# A nanobody against a Zunongwangia response regulator receiver

The starting design is a 123-residue nanobody aimed at a response regulator receiver from Zunongwangia. All structures and binding effects here are model predictions, and experiments might show otherwise.

Target: MPKTFHTYIIDDDPVFIFGLKFLLNMENFAQQIKTFANGEEAIAELQKNKKLPEIIFLDLNMPVMDGWEFLDWFVLQEKLAPIAIYVTSSSIDPRDLDRVKKYGAKIRGYLYKPLHKEQIDNIRKDVEE

Starting nanobody: QVQLVESGGGLVQAGGSLRLSCAASGATFSVNIYTWFRQAPGKEREFVAAVNNIGGRTTYLPSVKGRFTISRDNAKNTVYLQMSSLKPEDTAVYYCGGKSSFVNFRKSEGRYWGQGTQVTVSS

Here is the predicted structure of the unmutated complex.
């Protein structure tokens, strides 16, 4: 039986959140899914000294604290280094991908929305490597 | 894997037009976004235009918006860049790029490039 993952979705788009939760459940990917509408809410949860997620799906464009601001904070957190973070984006501008890549080895990959089974399969392989 | 081959470059007078083609082959169903980039001598590679795999969404470098049009022919697995009102500053090698829906940073997978085609705009 494939492993399931404690998962965060950080995205302000409820349509995308619903679609991704549905997909993750259909693929038996997630043990638990927590969702956050912005980076600030996600940071508050990550700081509670509780069980950390194994995987984060992070959108870049959000109110209050966007995905760039979240990444700036995230890459400085040594205790969060085991978390596999994947950036999700609806932007077709390659400069966004290039900017994410500059955050270095702490970011696993970049996903163009919408997500489908193939991407979930590839993420599972990447995490289980 | 995906192979990309550009064609249609050449010498053209300022104010003229060219259409570049990018023929895609291999696992093309995995490519989500096609791009055109250009690189002039001594300069960094510059984004020009992008289109998603169904041809519905596009974006352009501001300096070419209104003059260049990116499009895709799904039946031919070919991406086009229609260039009009060409200027000498458009002179560059033009590269076709592809991005899969998942770009894996650790394995350097999910981005593809062609060899380029030369466009020269004379004054």
């Amino acid at each position: 039986m494939p492993k399931t993952f404690h998962t965060y979705i950080i995205d302000d788009d409820p349509v995308f959140i619903f679609g991704l939760k549905f997909l993750l459940n259909m693929e038996n990917f997630a043990q638990q899914i927590k969702t956050f509408a912005n980076g600030e809410e996600a940071i508050a949860e990550l700081q509670k000294n509780k069980k950390l997620p194994e995987i984060i799906f992070l959108d870049l464009n959000m109110p209050v604290m966007d995905g760039w601001e979240f990444l700036d904070w995230f890459v400085l957190q040594e205790k969060l280094a085991p978390i596999a973070i994947y950036v999700t984006s609806s932007s077709i501008d390659p400069r966004d991908l290039d900017r994410v890549k500059k955050y270095g080895a702490k970011i696993r990959g970049y996903l163009y929305k919408p997500l489908h089974k193939e991407q979930i399969d590839n993420i599972r392989k990447d995490v289980e490597e | 894997q995906v192979q990309l081959v550009e064609s249609g470059g050449g010498l053209v007078q300022a104010g003229g037009s060219l259409r570049l083609s990018c023929a895609a082959s291999g696992a093309t169903f995995s490519v989500n976004i096609y791009t055109w980039f250009r690189q002039a001598p001594g300069k960094e590679r510059e984004f020009v235009a992008a289109v998603n795999n169904i041809g519905g969404r596009t974006t352009y470098l501001p300096s070419v918006k209104g003059r260049f049009t990116i499009s895709r022919d799904n039946a031919k697995n070919t991406v086009y860049l229609q260039m009009s009102s060409l200027k000498p500053e458009d002179t560059a090698v033009y590269y076709c790029g592809g991005k899969s829906s998942f770009v894996n940073f650790r394995k350097s997978e999910g981005r593809y490039w062609g060899q380029g085609t030369q466009v020269t705009v004379s004054s």

Numbering runs sequentially along each chain, without an antibody scheme. The binder's CDR3 lies along a target strand, with Ser101, Val103 and Phe105 making backbone hydrogen bonds to target Tyr112, Tyr110 and Arg108. CDR1 and CDR2 meet target Ile92, while framework Phe37 and Phe47 cover target Pro94. Each step makes one mutation in the parent sequence, the best design so far.

## The CDR3 strand and CDR2

The first step puts lysine in place of binder Ser101, which pairs with the backbone of target Tyr112 and hydrogen-bonds to Gln119. Predicted binding is reduced, and the parent stays. The model cannot place this variant with confidence, so its contacts are unknown; a long, charged side chain may fit poorly here.

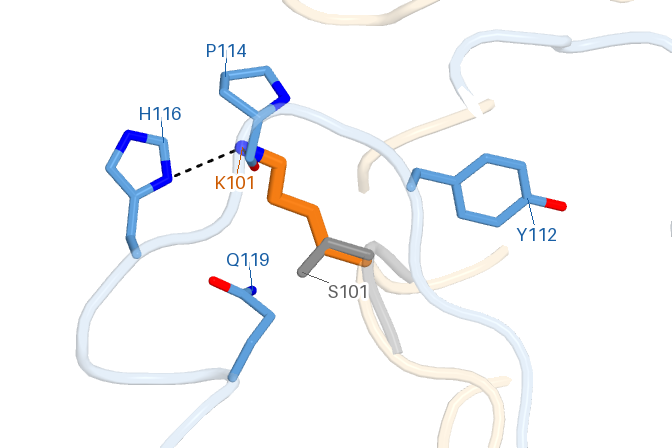
Lysine in place of Ser101 near target Tyr112 and Gln119, with the old side chain gray, the new one orange and target residues blue. These views use one predicted model apiece and draw its polar contacts as dashes; a bond that most other predictions lack is treated as absent in the text.

Next comes glutamine in place of binder Asn52, which only grazes target Ile92 and Tyr112. Predicted affinity rises sharply, and this becomes the parent sequence. Gln52 packs against Ile92 and hydrogen-bonds to the backbone of target Lys113, probably thanks to its extra reach. Binder Ile54 also meets target Pro114, although binder Arg111 loses its salt bridge to target Asp98.

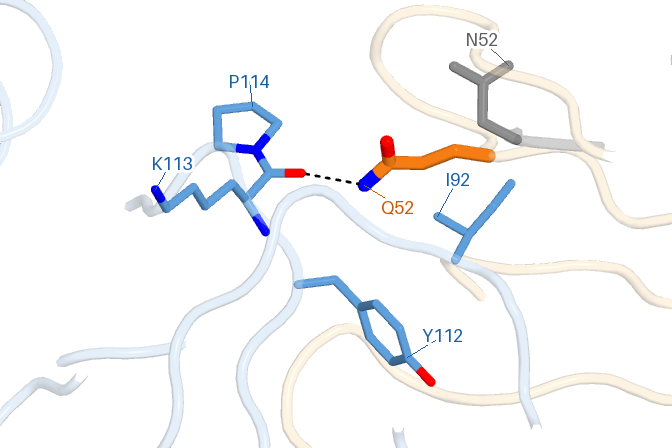
Glutamine in place of Asn52, with target Ile92, Tyr112 and Lys113.

Asparagine in place of binder Ser101 revisits the contact with target Tyr112 and Gln119. Predicted binding is unchanged, so serine stays. Asparagine keeps the same contacts, suggesting that a compact, neutral residue suffices.

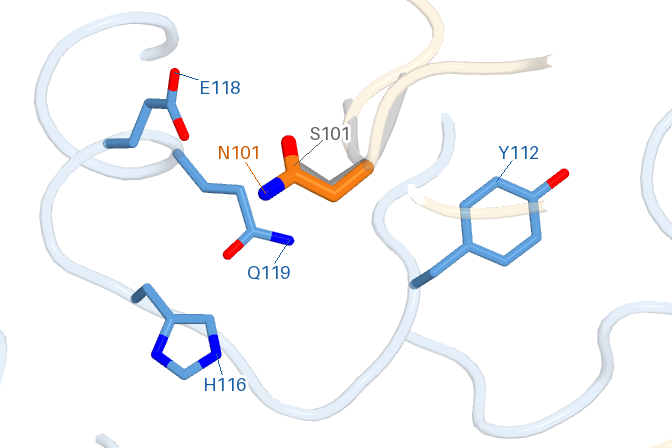
Asparagine in place of Ser101, with target Tyr112 and Gln119.

Tyrosine in place of binder Asn104 replaces a hydrogen-bond partner of target Asp126. The variant underperforms in silico and is dropped. The ring packs on target Asn122 and Asp126 and hydrogen-bonds to Asn122, which apparently does not make up for the lost bond.

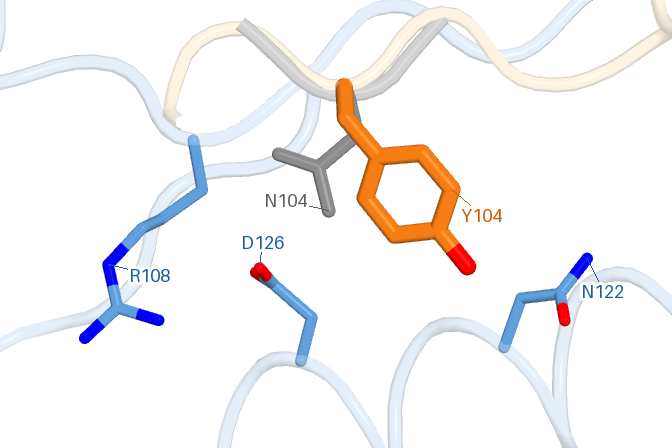
Tyrosine in place of Asn104, with target Asn122 and Asp126.

## Around target Ile92, Pro94 and Leu97

Leucine in place of binder Lys99 changes a side chain resting on target Leu97. The modelled interaction gets stronger, and the mutation joins Gln52 in the parent sequence. Leu99 packs on target Tyr112, and an uncharged group plausibly suits these hydrophobic surroundings better. The Arg111 salt bridge returns, while Gln52 loses its hydrogen bond and Ile54 its contact, so the bond from Gln52 may not be essential.

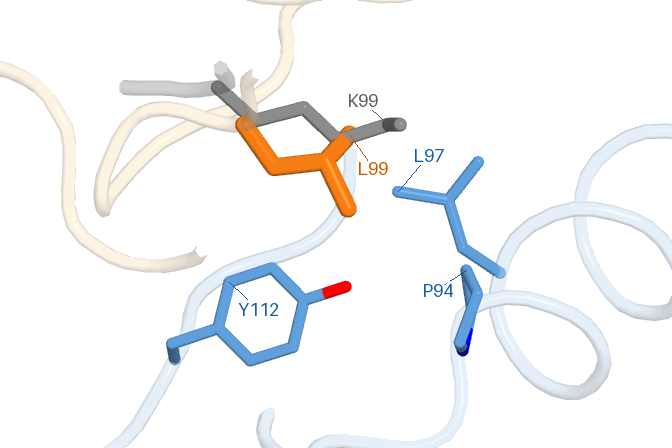
Leucine in place of Lys99, with target Leu97 and Tyr112.

The next mutation is serine in place of binder Arg111, which packs on target Leu97 and pairs with Asp98. Predicted affinity falls steeply, and arginine is retained. Serine only brushes target Lys101 and seems too short to replace either contact.

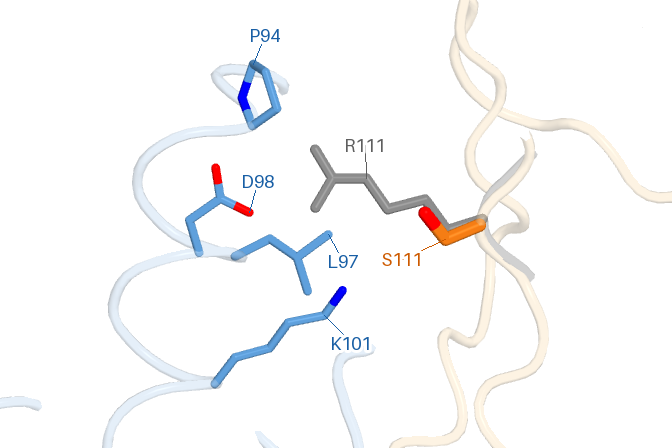
Serine in place of Arg111, with target Leu97, Asp98 and Lys101.

Binder Thr59 lies against target Ile92 and Asp93. With tyrosine in place of Thr59, predicted binding holds level, and the parent stands. Tyrosine keeps both contacts and adds a hydrogen bond to target Arg95, but binder Ser101 loses one to target Gln119, possibly offsetting it.

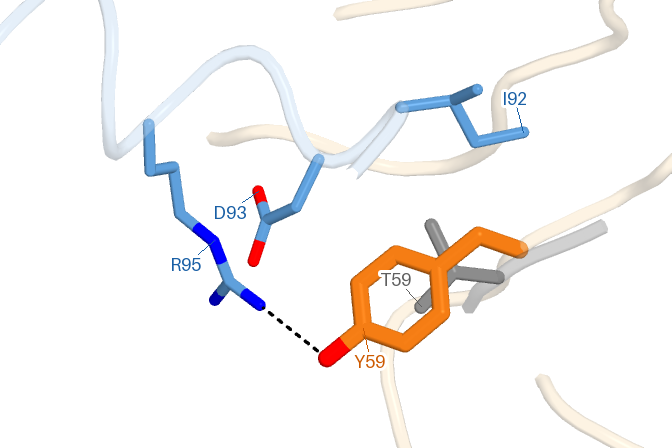
Tyrosine in place of Thr59, with target Ile92, Asp93 and Arg95.

Alanine in place of binder Thr35 trims a residue in marginal contact with target Pro94. The variant performs about as well in silico and is not adopted. Alanine is equally marginal, so threonine probably contributes little.

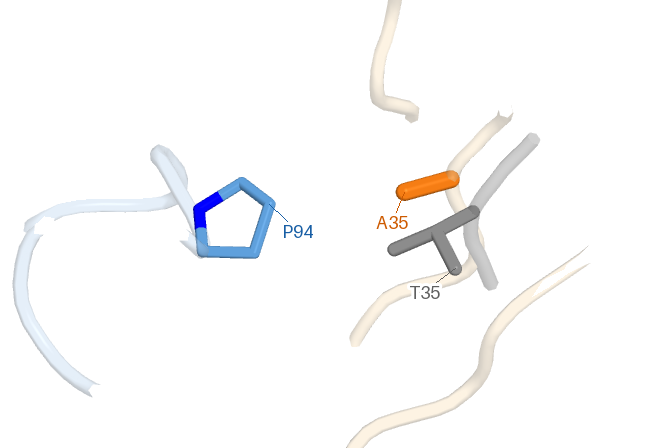
Alanine in place of Thr35, with target Pro94.

Glutamate in place of binder Arg111 reverses the charge beside target Leu97 and Asp98. Predicted affinity stays about the same, and arginine remains. Glutamate still packs on Leu97 and, despite lying near the like-charged Asp98, forms a salt bridge with target Lys101. With both charges on offer, the target seems to accept either sign.

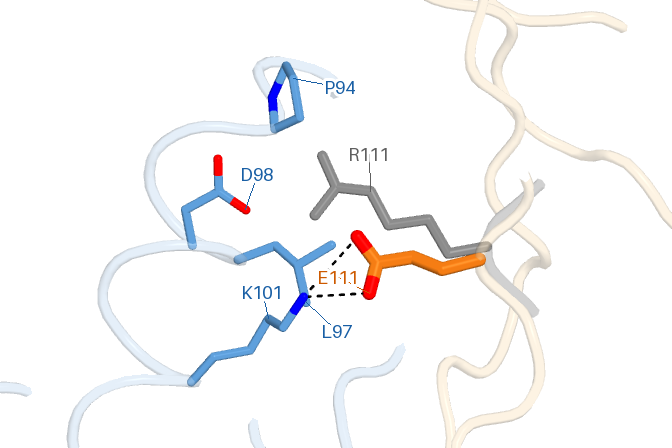
Glutamate in place of Arg111, with target Leu97, Asp98 and Lys101.

## The CDR1 and CDR2 edge

Aspartate in place of binder Asn32 adds charge to a residue that scarcely reaches target Tyr112. Predicted binding is unchanged, and the mutation is set aside. Aspartate, similar in size, remains just as distant; the hydrogen bond from binder Gln52 reappears without evident benefit.

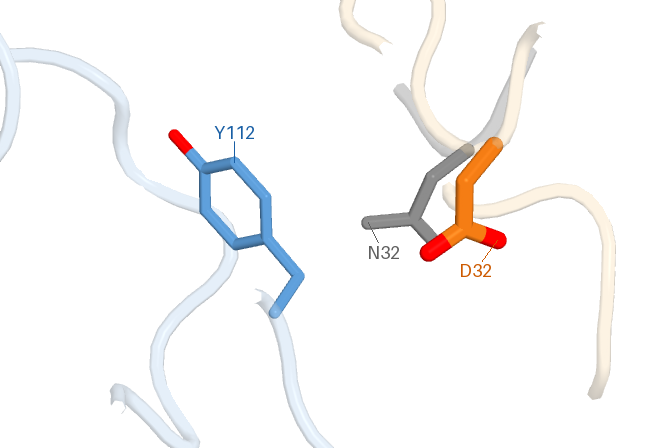
Aspartate in place of Asn32, with target Tyr112.

Binder Ile54 has no stable target contact in the current parent. Serine in place of Ile54 leaves the modelled interaction much as it was and is not kept. Serine finds no partner either, which likely explains the indifference.

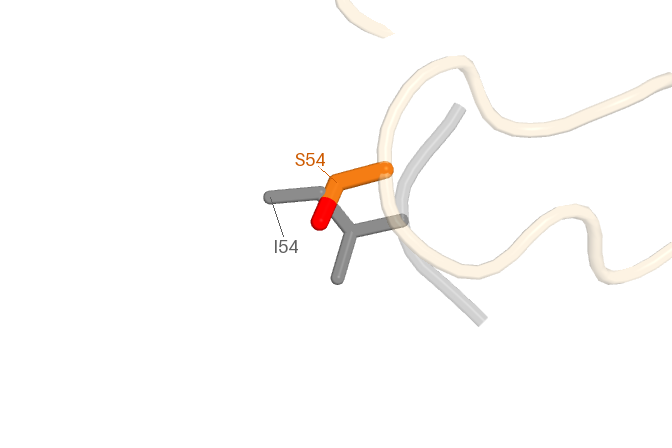
Serine in place of Ile54, with no target residue close enough to draw.

Proline in place of binder Thr59 again alters the contact with target Ile92 and Asp93. The modelled interaction gets weaker, so threonine stays. Proline touches only Ile92, and binder Arg57 loses its own packing there. Being rigid and lacking a backbone NH, proline may distort this stretch in a way tyrosine does not.

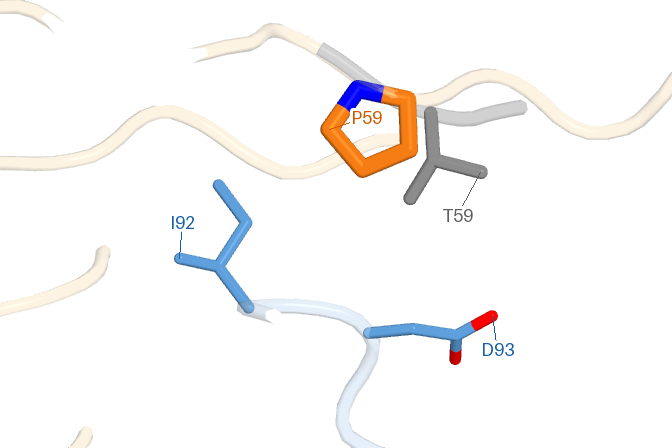
Proline in place of Thr59, with target Ile92 and Asp93.

## The target strand and its flanks

Tyrosine in place of binder Asn104, the partner of target Asp126, is now tried in the parent carrying Leu99. Predicted binding is reduced, and asparagine is kept. The ring packs on target Asn122 and Asp126 without hydrogen-bonding to either. Both tyrosine variants lose the Asp126 bond, making that the likely cost.

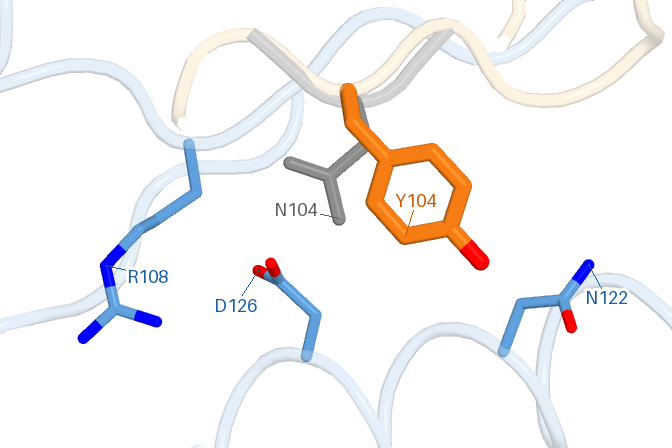
Tyrosine in place of Asn104, with target Arg108, Asn122 and Asp126.

Leucine in place of binder Phe105 shrinks a side chain nestled among target Leu97, Val100, Lys101 and Ile107 through Tyr110. Predicted affinity is steady, and the parent is retained. Leucine loses Leu97, Val100 and Tyr110 but keeps the rest, while binder Arg106 gains a backbone bond to target Arg108. A smaller hydrophobic group appears adequate.

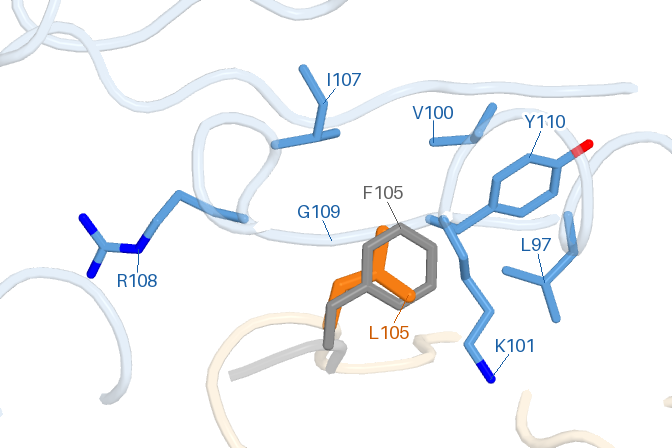
Leucine in place of Phe105, with target Val100, Lys101 and Ile107 through Tyr110.

Phenylalanine in place of binder Asn32 enlarges the residue just short of target Tyr112. This variant outperforms the parent in silico and replaces it. Phe32 packs on Tyr112, its ring probably spanning a gap that asparagine and aspartate leave open.

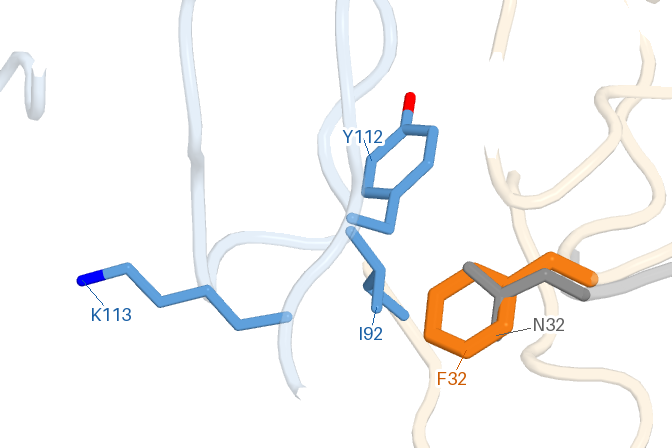
Phenylalanine in place of Asn32, with target Ile92, Tyr112 and Lys113.

Asparagine in place of binder Arg111 changes the salt-bridge partner of target Asp98. The modelled interaction gets much weaker, and arginine stays. Asparagine makes no lasting contact, and binder Thr35 and Arg57 lose contacts with target Pro94 and Ser90. Like serine, it probably lacks the reach and charge that arginine and glutamate supply.

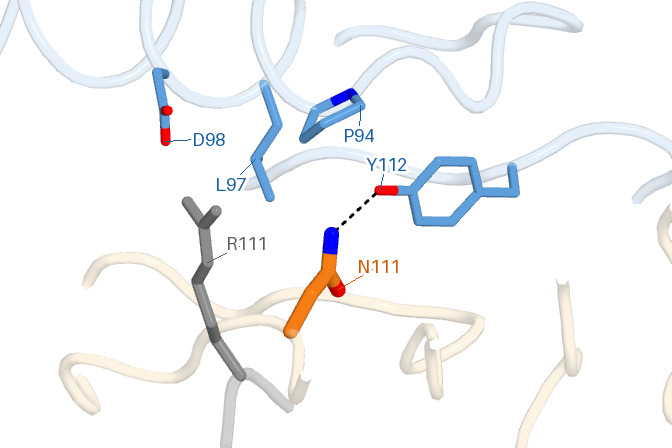
Asparagine in place of Arg111, with target Leu97 and Asp98.

Glutamine in place of binder Phe105 brings an amide into the pocket between target Leu97, Val100, Lys101 and the strand. Predicted affinity falls, and phenylalanine remains. Glutamine keeps the backbone bond to target Arg108 and adds a hydrogen bond to the backbone of Gly104, but packs only on Lys101. Since leucine is tolerated, lost hydrophobic packing is the likely cause.

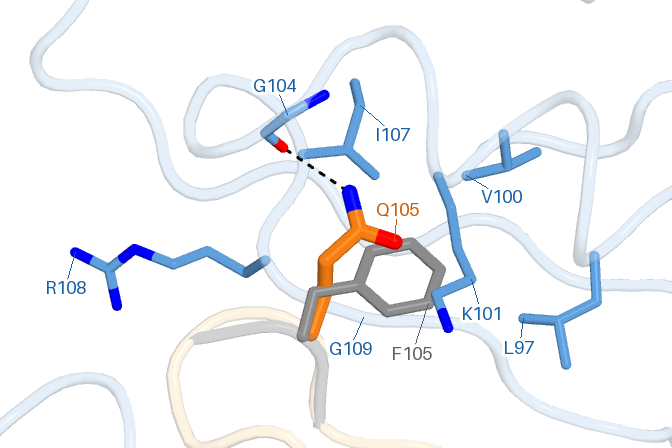
Glutamine in place of Phe105, with target Lys101, Gly104 and Arg108.

## What the target wants

The best design carries Phe32, Gln52 and Leu99. Its predicted binding is greatly improved over the start, and its interface is modelled with confidence.

Final nanobody: QVQLVESGGGLVQAGGSLRLSCAASGATFSVFIYTWFRQAPGKEREFVAAVQNIGGRTTYLPSVKGRFTISRDNAKNTVYLQMSSLKPEDTAVYYCGGLSSFVNFRKSEGRYWGQGTQVTVSS

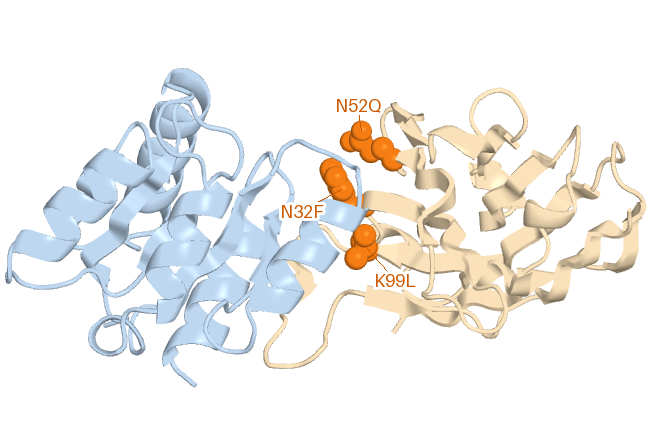
The final complex, with the target pale blue, the binder pale orange and side chains that differ from the start as orange spheres.

The predictions favor a CDR3 paired with the target strand from Arg108 to Tyr112, with hydrophobic packing on either side. On the binder, they favor phenylalanine at 32 and leucine at 99 against target Tyr112, glutamine at 52 against Ile92, and phenylalanine or leucine at 105. Position 111 does best with a charged side chain that reaches target Asp98 or Lys101, position 101 with a compact neutral one, and position 104 with asparagine bonded to Asp126. Binder Phe37, Phe47, Phe102, Val103 and Arg106 also make contacts in the final model but are untested, while positions 35 and 54 tolerate smaller residues.

The predictions argue against short neutral residues at binder position 111, lysine at 101, tyrosine at 104, glutamine at 105 and proline at 59.